The starting design is a nanobody (VHH) directed at an ANR family transcriptional regulator from Pasteurellaceae, and the target sequence may represent one domain of that protein. Treat every effect on binding as a prediction, since the structures and outcomes are all computed rather than measured.

Target: MKPKPPNIKAVKFDRYKHYAEKAAEAERKGNYAEAKDHWEVAKLSAKTTANRDWAEQRAEFCKRMNKKPFRGK

Starting nanobody: QVQLVESGGGLVQAGGSLRLSCAASRRLSNSYLIAWFRQAPGKEREFVAKILWLADMTTYGDSVKGRFTISRDKGKNTVYLQMDSLKPEDTAVYYCAAGSISRYSSKPEDYDYWGQGTQVTVSS

Co-folded model of the target and the binder:
Amino acid sequence: MKPKPPNIKAVKFDRYKHYAEKAAEAERKGNYAEAKDHWEVAKLSAKTTANRDWAEQRAEFCKRMNKKPFRGK
Amino acid sequence: QVQLVESGGGLVQAGGSLRLSCAASRRLSNSYLIAWFRQAPGKEREFVAKILWLADMTTYGDSVKGRFTISRDKGKNTVYLQMDSLKPEDTAVYYCAAGSISRYSSKPEDYDYWGQGTQVTVSS
């Protein structure tokens, strides 16, 4: 019986998570134009209807906020 | 206002390759969706390929999938269309267009800015 090599699982890039996290970060900073763009990519990358609908809802929110006076820098 | 300029068109034999370039007059925003369309004589504009400027995500028309590759170079502010295994049916004027990421569309009417086009002719 010979030892098996370690089964190291490769880290898979999760496009939805990546862009949703960047969008949420930009949103917290009040960068609504940047946030909207990242939410749009997250929406296109979503594999569940829940994530897709959430990202779409956040993109629309950021679009509306981008029409208002800027809060902070 | 963005101006788009296509280049790289020409005459090529079937089975050959061409690379088209679409240079923008100023730095493209991450809010842009960039696409190639083509129009053969007597036909409507046909979607070829599109790419998100932000994410390097691509989509292809069925007639070119596997033969054409769209890419972008943010440093050169340029989008490319690598066309391999060319066929006489690929003969057309090729147009570069820019529109909004929020629409993510393959329809020409959803694009706001257009280049003047570059002719590609594929002979038998």
């Amino acid at each position: 019986m010979k030892p098996k090599p370690p089964n190291i699982k490769a880290v898979k890039f999760d496009r939805y998570k990546h862009y949703a996290e960047k969008a949420a970060e930009a949103e917290r900073k009040g960068n609504y134009a940047e946030a909207k763009d990242h939410w749009e990519v997250a929406k296109l990358s979503a594999k569940t209807t829940a994530n897709r609908d959430w990202a779409e809802q956040r993109a629309e929110f950021c679009k509306r906020m981008n029409k208002k006076p800027f809060r902070g820098k | 206002q963005v101006q788009l300029v296509e280049s790289g068109g020409g005459l090529v034999q079937a089975g050959g390759s061409l690379r088209l370039s679409c240079a923008a007059s100023r730095r493209l925003s991450n809010s842009y969706l960039i696409a190639w369309f083509r129009q053969a004589p007597g036909k409507e504009r046909e979607f070829v390929a599109k790419i998100l400027w932000l994410a390097d995500m691509t989509t292809y028309g069925d007639s070119v999938k596997g033969r054409f590759t769209i890419s972008r170079d943010k440093g050169k502010n340029t989008v490319y269309l690598q066309m391999d295994s060319l066929k006489p049916e690929d003969t057309a004027v090729y147009y570069c267009a820019a529109g909004s990421i929020s629409r993510y569309s393959s329809k020409p009417e959803d694009y706001d800015y257009w280049g003047q086009g570059t002719q590609v002719t594929v002979s038998s």

Residues are numbered sequentially along each chain, not by an antibody scheme. The nanobody meets a helical surface mainly through CDR2 and CDR3. In CDR2, Leu54 nestles among the target's Tyr19, Asp37, His38 and Val41, while Ala55 lies against target Tyr19 and Met57 against target Arg15. In CDR3, Ile101 rests on target Glu40 and Tyr104 on target Leu44.

## Round 1: S31V

With S31V in CDR1, the nanobody is less likely to bind, by the model. Ser31 only grazes target Asp37, and the valine variant has no reliable placement. A branched hydrocarbon may suit this acidic edge less well than a small hydroxyl does.

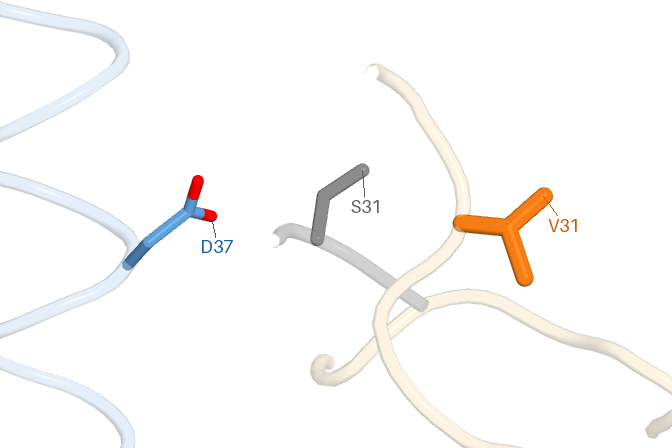
S31V near target Asp37, overlaid on the earlier pose, with the old side chain gray, the new one orange and target residues blue. Each close-up shows one of several predicted models, with close polar atoms joined by dashes; a bond that most other predictions lack is treated as absent in the text.

## Round 2: L54H

The CDR2 mutation L54H is expected to give a much weaker binder. Leu54 sits among target Tyr19, Asp37, His38 and Val41, whereas histidine leaves the docking uncertain. Its flat, polar ring probably fits that space poorly.

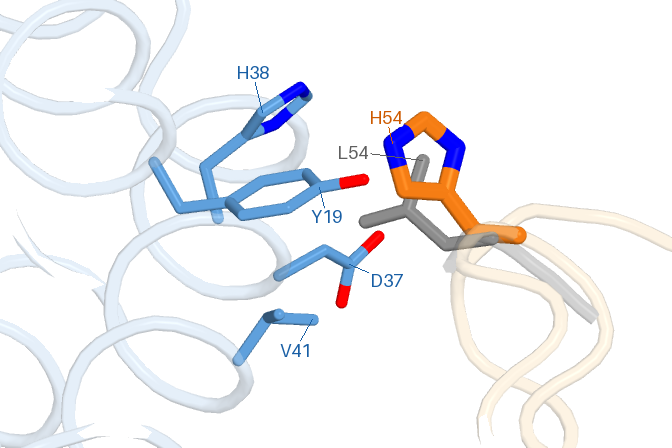
L54H overlaid on the earlier pose, with target Tyr19, Asp37, His38 and Val41.

## Round 3: Y104K

Y104K, in CDR3, makes binding less likely in the model. The tyrosine covers target Leu44, and no dependable pose emerges with lysine. A flexible, charged chain is plausibly a poor substitute for a broad ring over a hydrophobic residue.

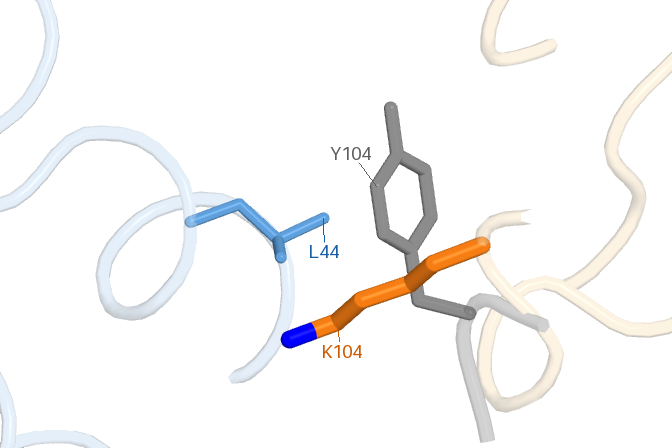
Y104K beside target Leu44.

## Round 4: L54Q

A weaker binder is expected from L54Q. The leucine's contacts around target Tyr19 and Val41 give way to an unresolved pose. Glutamine costs less than histidine, perhaps because it is more flexible, but both suggest that this site prefers a nonpolar side chain.

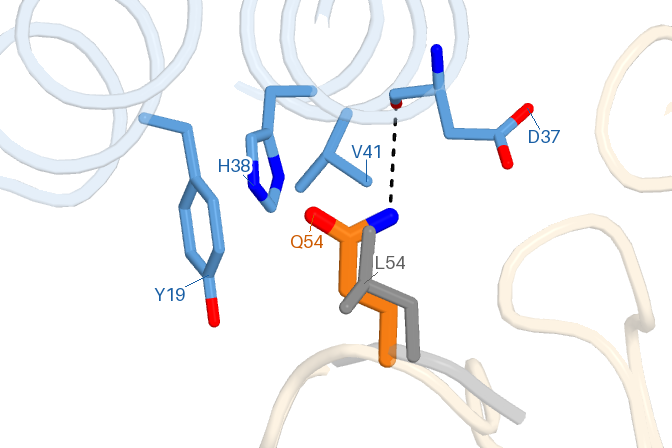
L54Q with target Tyr19, Asp37, His38 and Val41.

## Round 5: L52Q

The model rates L52Q, in CDR2, much less likely to bind. Leu52 makes only slight contact with target Val41 and Leu44, yet the variant cannot be placed with confidence. A long polar side chain may be hard to accommodate beside these hydrophobic residues.

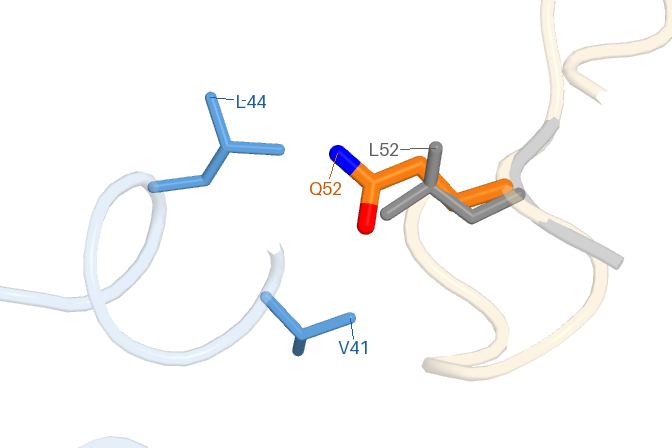
L52Q overlaid on the earlier pose, near target Val41 and Leu44.

## Round 6: I101K

I101K in CDR3 is expected to weaken binding. Ile101 leans on target Glu40, so lysine might seem able to form a salt bridge, but the pose becomes uncertain. Opposite charge alone appears insufficient, possibly because the target's own Lys36 is nearby.

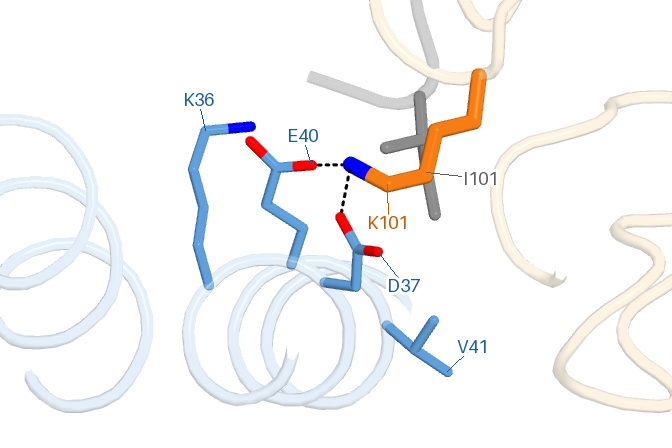
I101K with target Lys36, Asp37, Glu40 and Val41.

## Round 7: A55S, I101V and Y104W

Together, A55S, I101V and Y104W leave the nanobody less likely to bind, by the model. The original residues meet target Tyr19, Glu40 and Leu44, respectively, and the variant has no settled pose. Adding a hydroxyl, trimming a branch and enlarging a ring could each disturb the fit, and their effects cannot be separated.

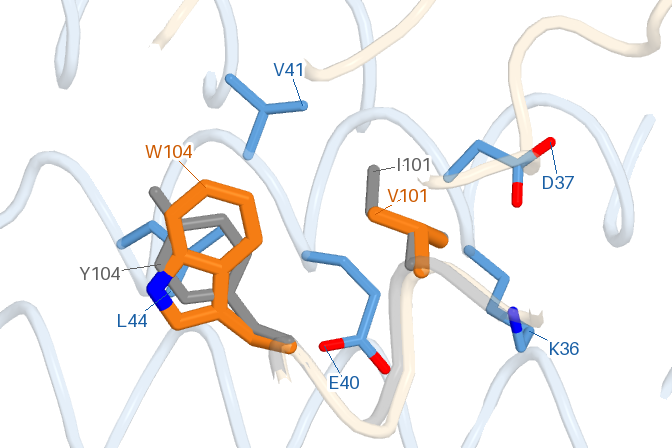
I101V and Y104W overlaid on the earlier pose, with target Lys36, Asp37, Glu40, Val41 and Leu44.

## Round 8: S31I

The S31I variant is expected to be a much weaker binder. Serine's light touch on target Asp37 is replaced by no trustworthy arrangement. As with valine, branched nonpolar bulk seems unwelcome beside the carboxylate, and the larger branch fares worse.

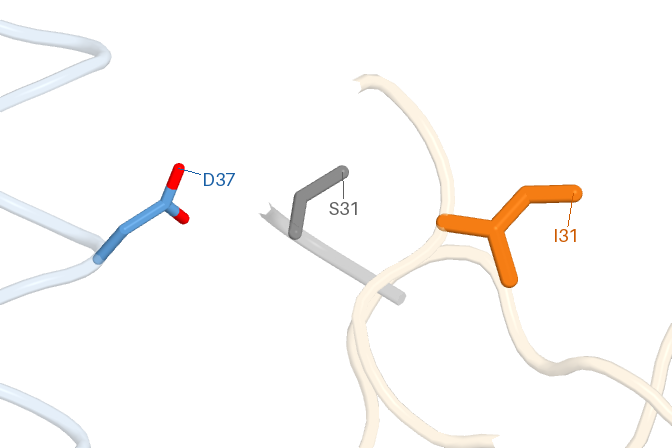
S31I overlaid on the earlier pose, near target Asp37.

## Round 9: N30Q

N30Q, in CDR1, lowers the modeled likelihood of binding. Asn30 brushes target Asp37, and with glutamine the docking is unclear. The amide is retained but extended by a methylene, so length may matter, although so faint a contact explains little.

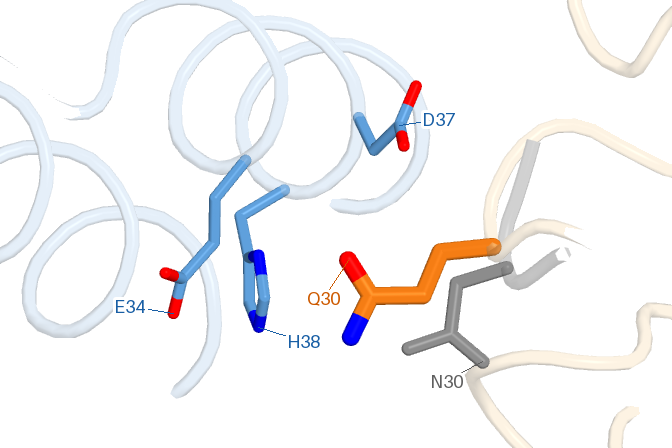
N30Q with target Glu34, Asp37 and His38.

## Round 10: N30I, S31D and Y104H

Combining N30I, S31D and Y104H is expected to produce a weaker binder. Asn30 and Ser31 border target Asp37 and Tyr104 covers target Leu44, but the variant finds no clear orientation. The new aspartate could repel Asp37, though no single mutation can be blamed.

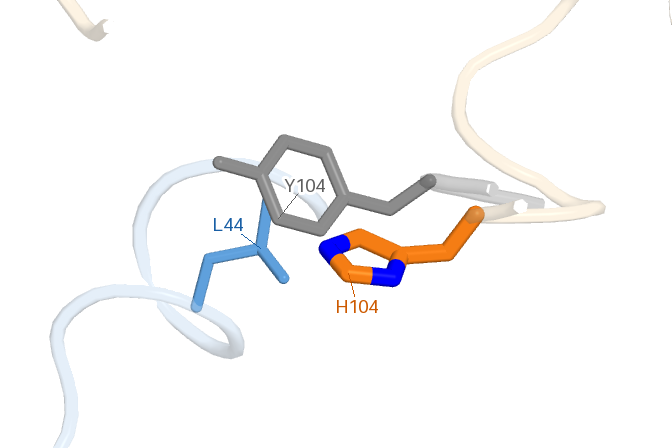
Y104H overlaid on the earlier pose, beside target Leu44.

## Round 11: L54S, M57D and S102Y

With L54S, M57D and S102Y, binding is far less likely, by the model. Leu54 and Met57 lie against the target, while Ser102 in CDR3 skims target Lys36, Glu40 and Lys43. The variant cannot be positioned reliably. Lost nonpolar packing may outweigh any attraction between the new aspartate and target Arg15, but the added tyrosine could also contribute.

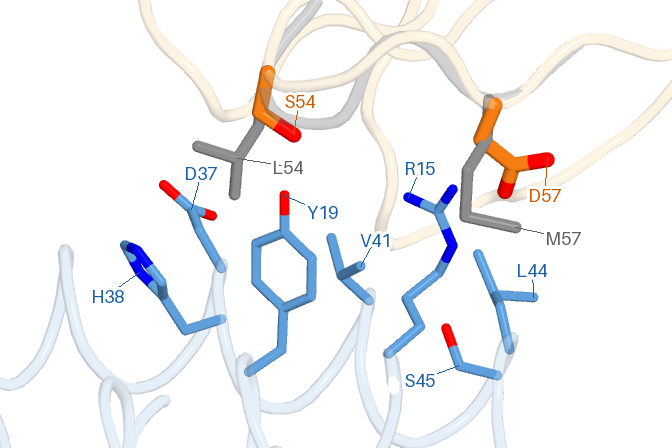
M57D and L54S overlaid on the earlier pose, with target Arg15, Tyr19, Asp37, His38, Val41, Leu44 and Ser45.

## Round 12: S31Y

Weaker binding is expected for S31Y. Where serine just reaches target Asp37, tyrosine yields no convincing pose. Keeping a hydroxyl is not enough, which suggests that the small size of Ser31 matters.

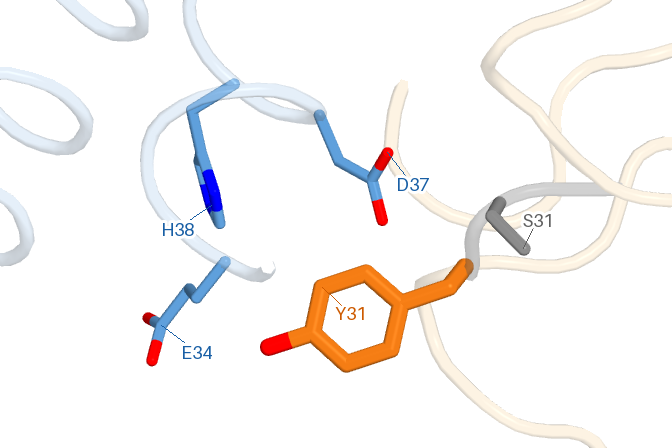
S31Y with target Glu34, Asp37 and His38.

## Round 13: I101Y

The I101Y nanobody is less likely to bind, according to the model. Isoleucine's contact with target Glu40 gives way to an ill-defined pose, perhaps because a rigid ring is too bulky here. The starting sequence remains the working design.

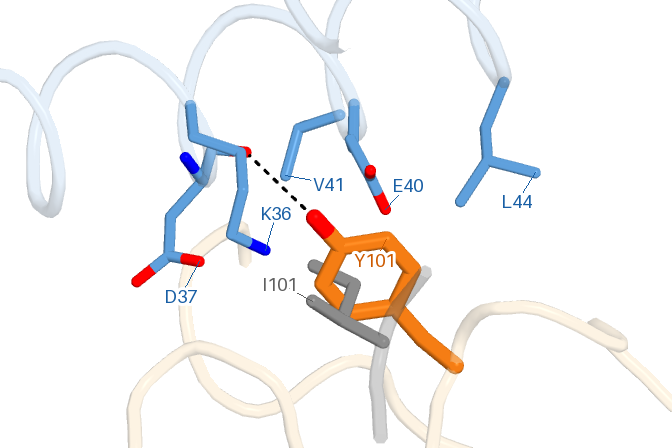
I101Y with target Lys36, Asp37, Glu40, Val41 and Leu44.

## Round 14: I101Q

The I101Q nanobody is expected to be a stronger binder. Gln101 still lies against target Glu40, and now hydrogen-bonds to it and to the backbone of target Asp37. Nanobody Leu52 also settles against target Leu44. A neutral, flexible amide seems to satisfy polar groups that isoleucine cannot, with a fit that lysine and tyrosine apparently lack. I101Q enters the working design.

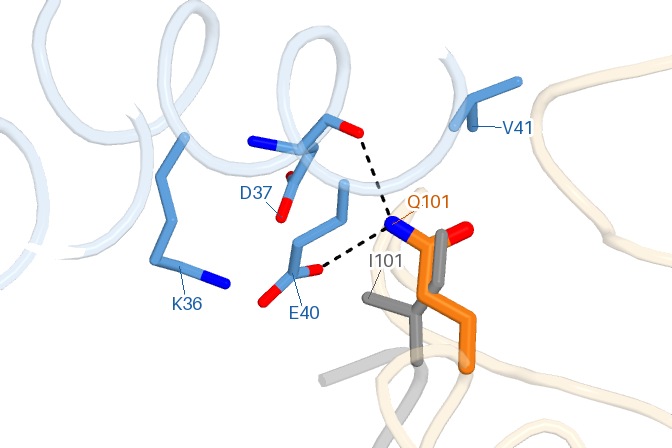
I101Q with target Lys36, Asp37, Glu40 and Val41.

## Round 15: N30W

Adding N30W makes the working design much less likely to bind in the model. Asn30 is at the fringe of target Asp37, and tryptophan leaves the complex without a credible pose. Together with N30Q, this suggests little room for a larger side chain.

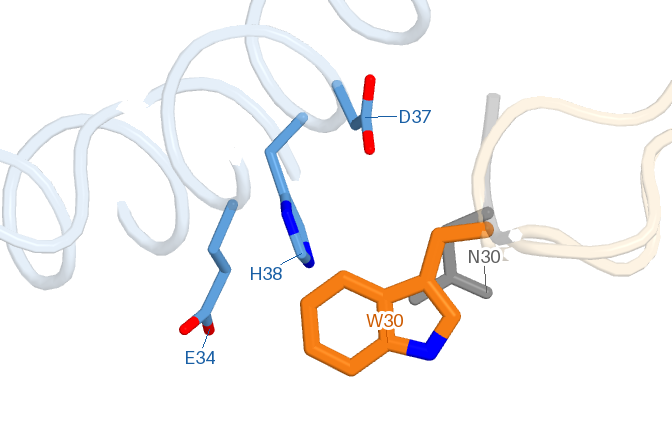
N30W with target Glu34, Asp37 and His38.

## Round 16: L52T

L52T makes the working design more likely to bind, by the model. Leu52 presses against target Val41 and Leu44, whereas threonine only just reaches Leu44. Elsewhere, the nanobody backbone gains hydrogen bonds, from Ala55 to target Arg15 and from Ser102 to target Lys43. The shorter side chain may let both loops settle differently, as the longer glutamine presumably could not. L52T is carried forward.

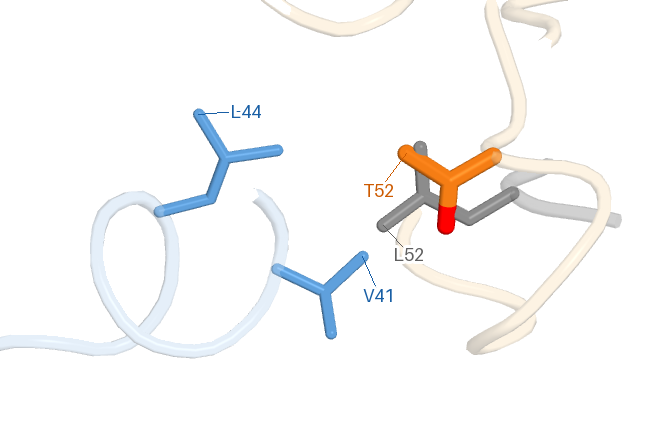
L52T with target Val41 and Leu44.

## Round 17: Y104F

A much weaker binder is expected from Y104F. Phenylalanine lies on target Leu44 just as tyrosine does, but the overall pose shifts. The missing hydroxyl may help orient the loop, although the contacts do not explain so large a loss.

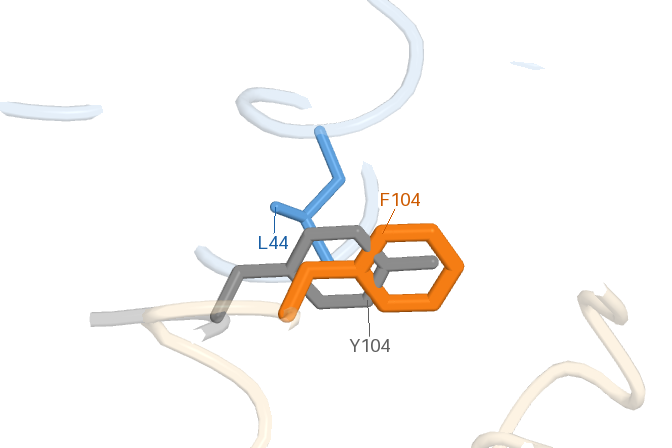
Y104F beside target Leu44.

## Round 18: A55G

By the model, A55G leaves the nanobody far less likely to bind. Ala55 contacts target Tyr19 and Val41 and hydrogen-bonds through its backbone to target Arg15, while the glycine variant has no secure placement. Removing the methyl group probably costs packing and loosens CDR2 in this sequence context.

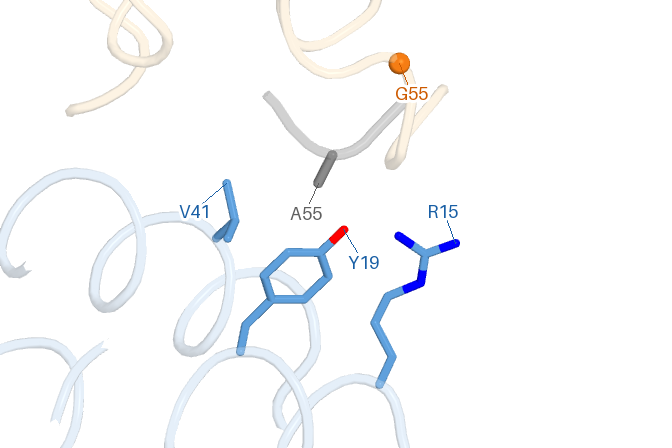
A55G overlaid on the earlier pose, with target Arg15, Tyr19 and Val41.

## Round 19: T52L, A55G and T58P

The combination of T52L, A55G and T58P is expected to be a stronger binder. The restored Leu52 lies against target Val41 and Leu44, where threonine scarcely reached Leu44. Gly55 keeps the backbone hydrogen bond to target Arg15 but lacks alanine's contacts with Tyr19 and Val41. Nanobody Ser102 loses its contact with target Glu40 and its hydrogen bond to Lys43.

Neither threonine nor proline at CDR2 position 58 makes a steady target contact. Proline might stiffen the loop, or leucine might supply packing that offsets the glycine, but neither mutation is isolated in this background. All three are kept.

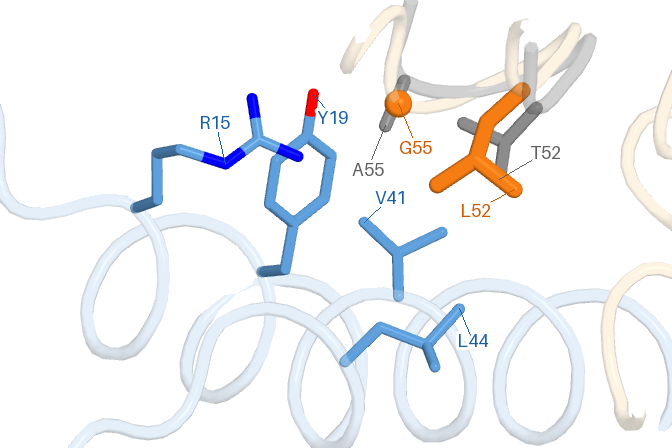
A55G and T52L with target Arg15, Tyr19, Val41 and Leu44.

## The resulting design

The best design overall comes from round 19 and differs from the start by A55G, T58P and I101Q. It is expected to be a much stronger binder than the starting nanobody, although its predicted interface carries only moderate confidence.

Final nanobody: QVQLVESGGGLVQAGGSLRLSCAASRRLSNSYLIAWFRQAPGKEREFVAKILWLGDMPTYGDSVKGRFTISRDKGKNTVYLQMDSLKPEDTAVYYCAAGSQSRYSSKPEDYDYWGQGTQVTVSS

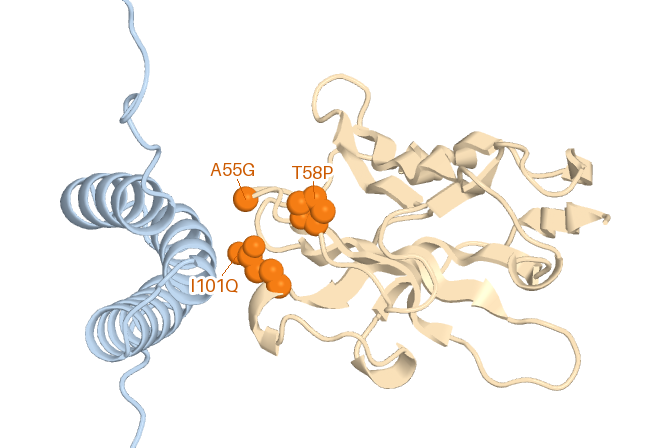
The whole final complex, with the target pale blue, the nanobody pale orange and side chains that differ from the start as orange spheres.

## What the target asks of a binder

The predictions favor nonpolar cover over the target's Val41 and Leu44, with hydrogen bonds alongside. Nanobody Leu54 fits against target Asp37, His38 and Val41, and every polar replacement tried fares worse. Met57 spans target Arg15 and Leu44, though it is never varied alone. Position 104 favors tyrosine over target Leu44, where even phenylalanine is a poor substitute. Position 52 accepts leucine or threonine, depending on context, but not glutamine.

At position 101, the predictions favor glutamine, whose neutral amide can engage target Glu40 and the Asp37 backbone, over isoleucine, lysine or tyrosine. Position 55 offers its backbone to target Arg15, and glycine is favored there only in the company of Leu52 and Pro58. Beside target Asp37, the small polar Asn30 and Ser31 are preferred. The changes to avoid are added bulk in CDR1, polar residues at position 54, and lysine at positions 101 or 104.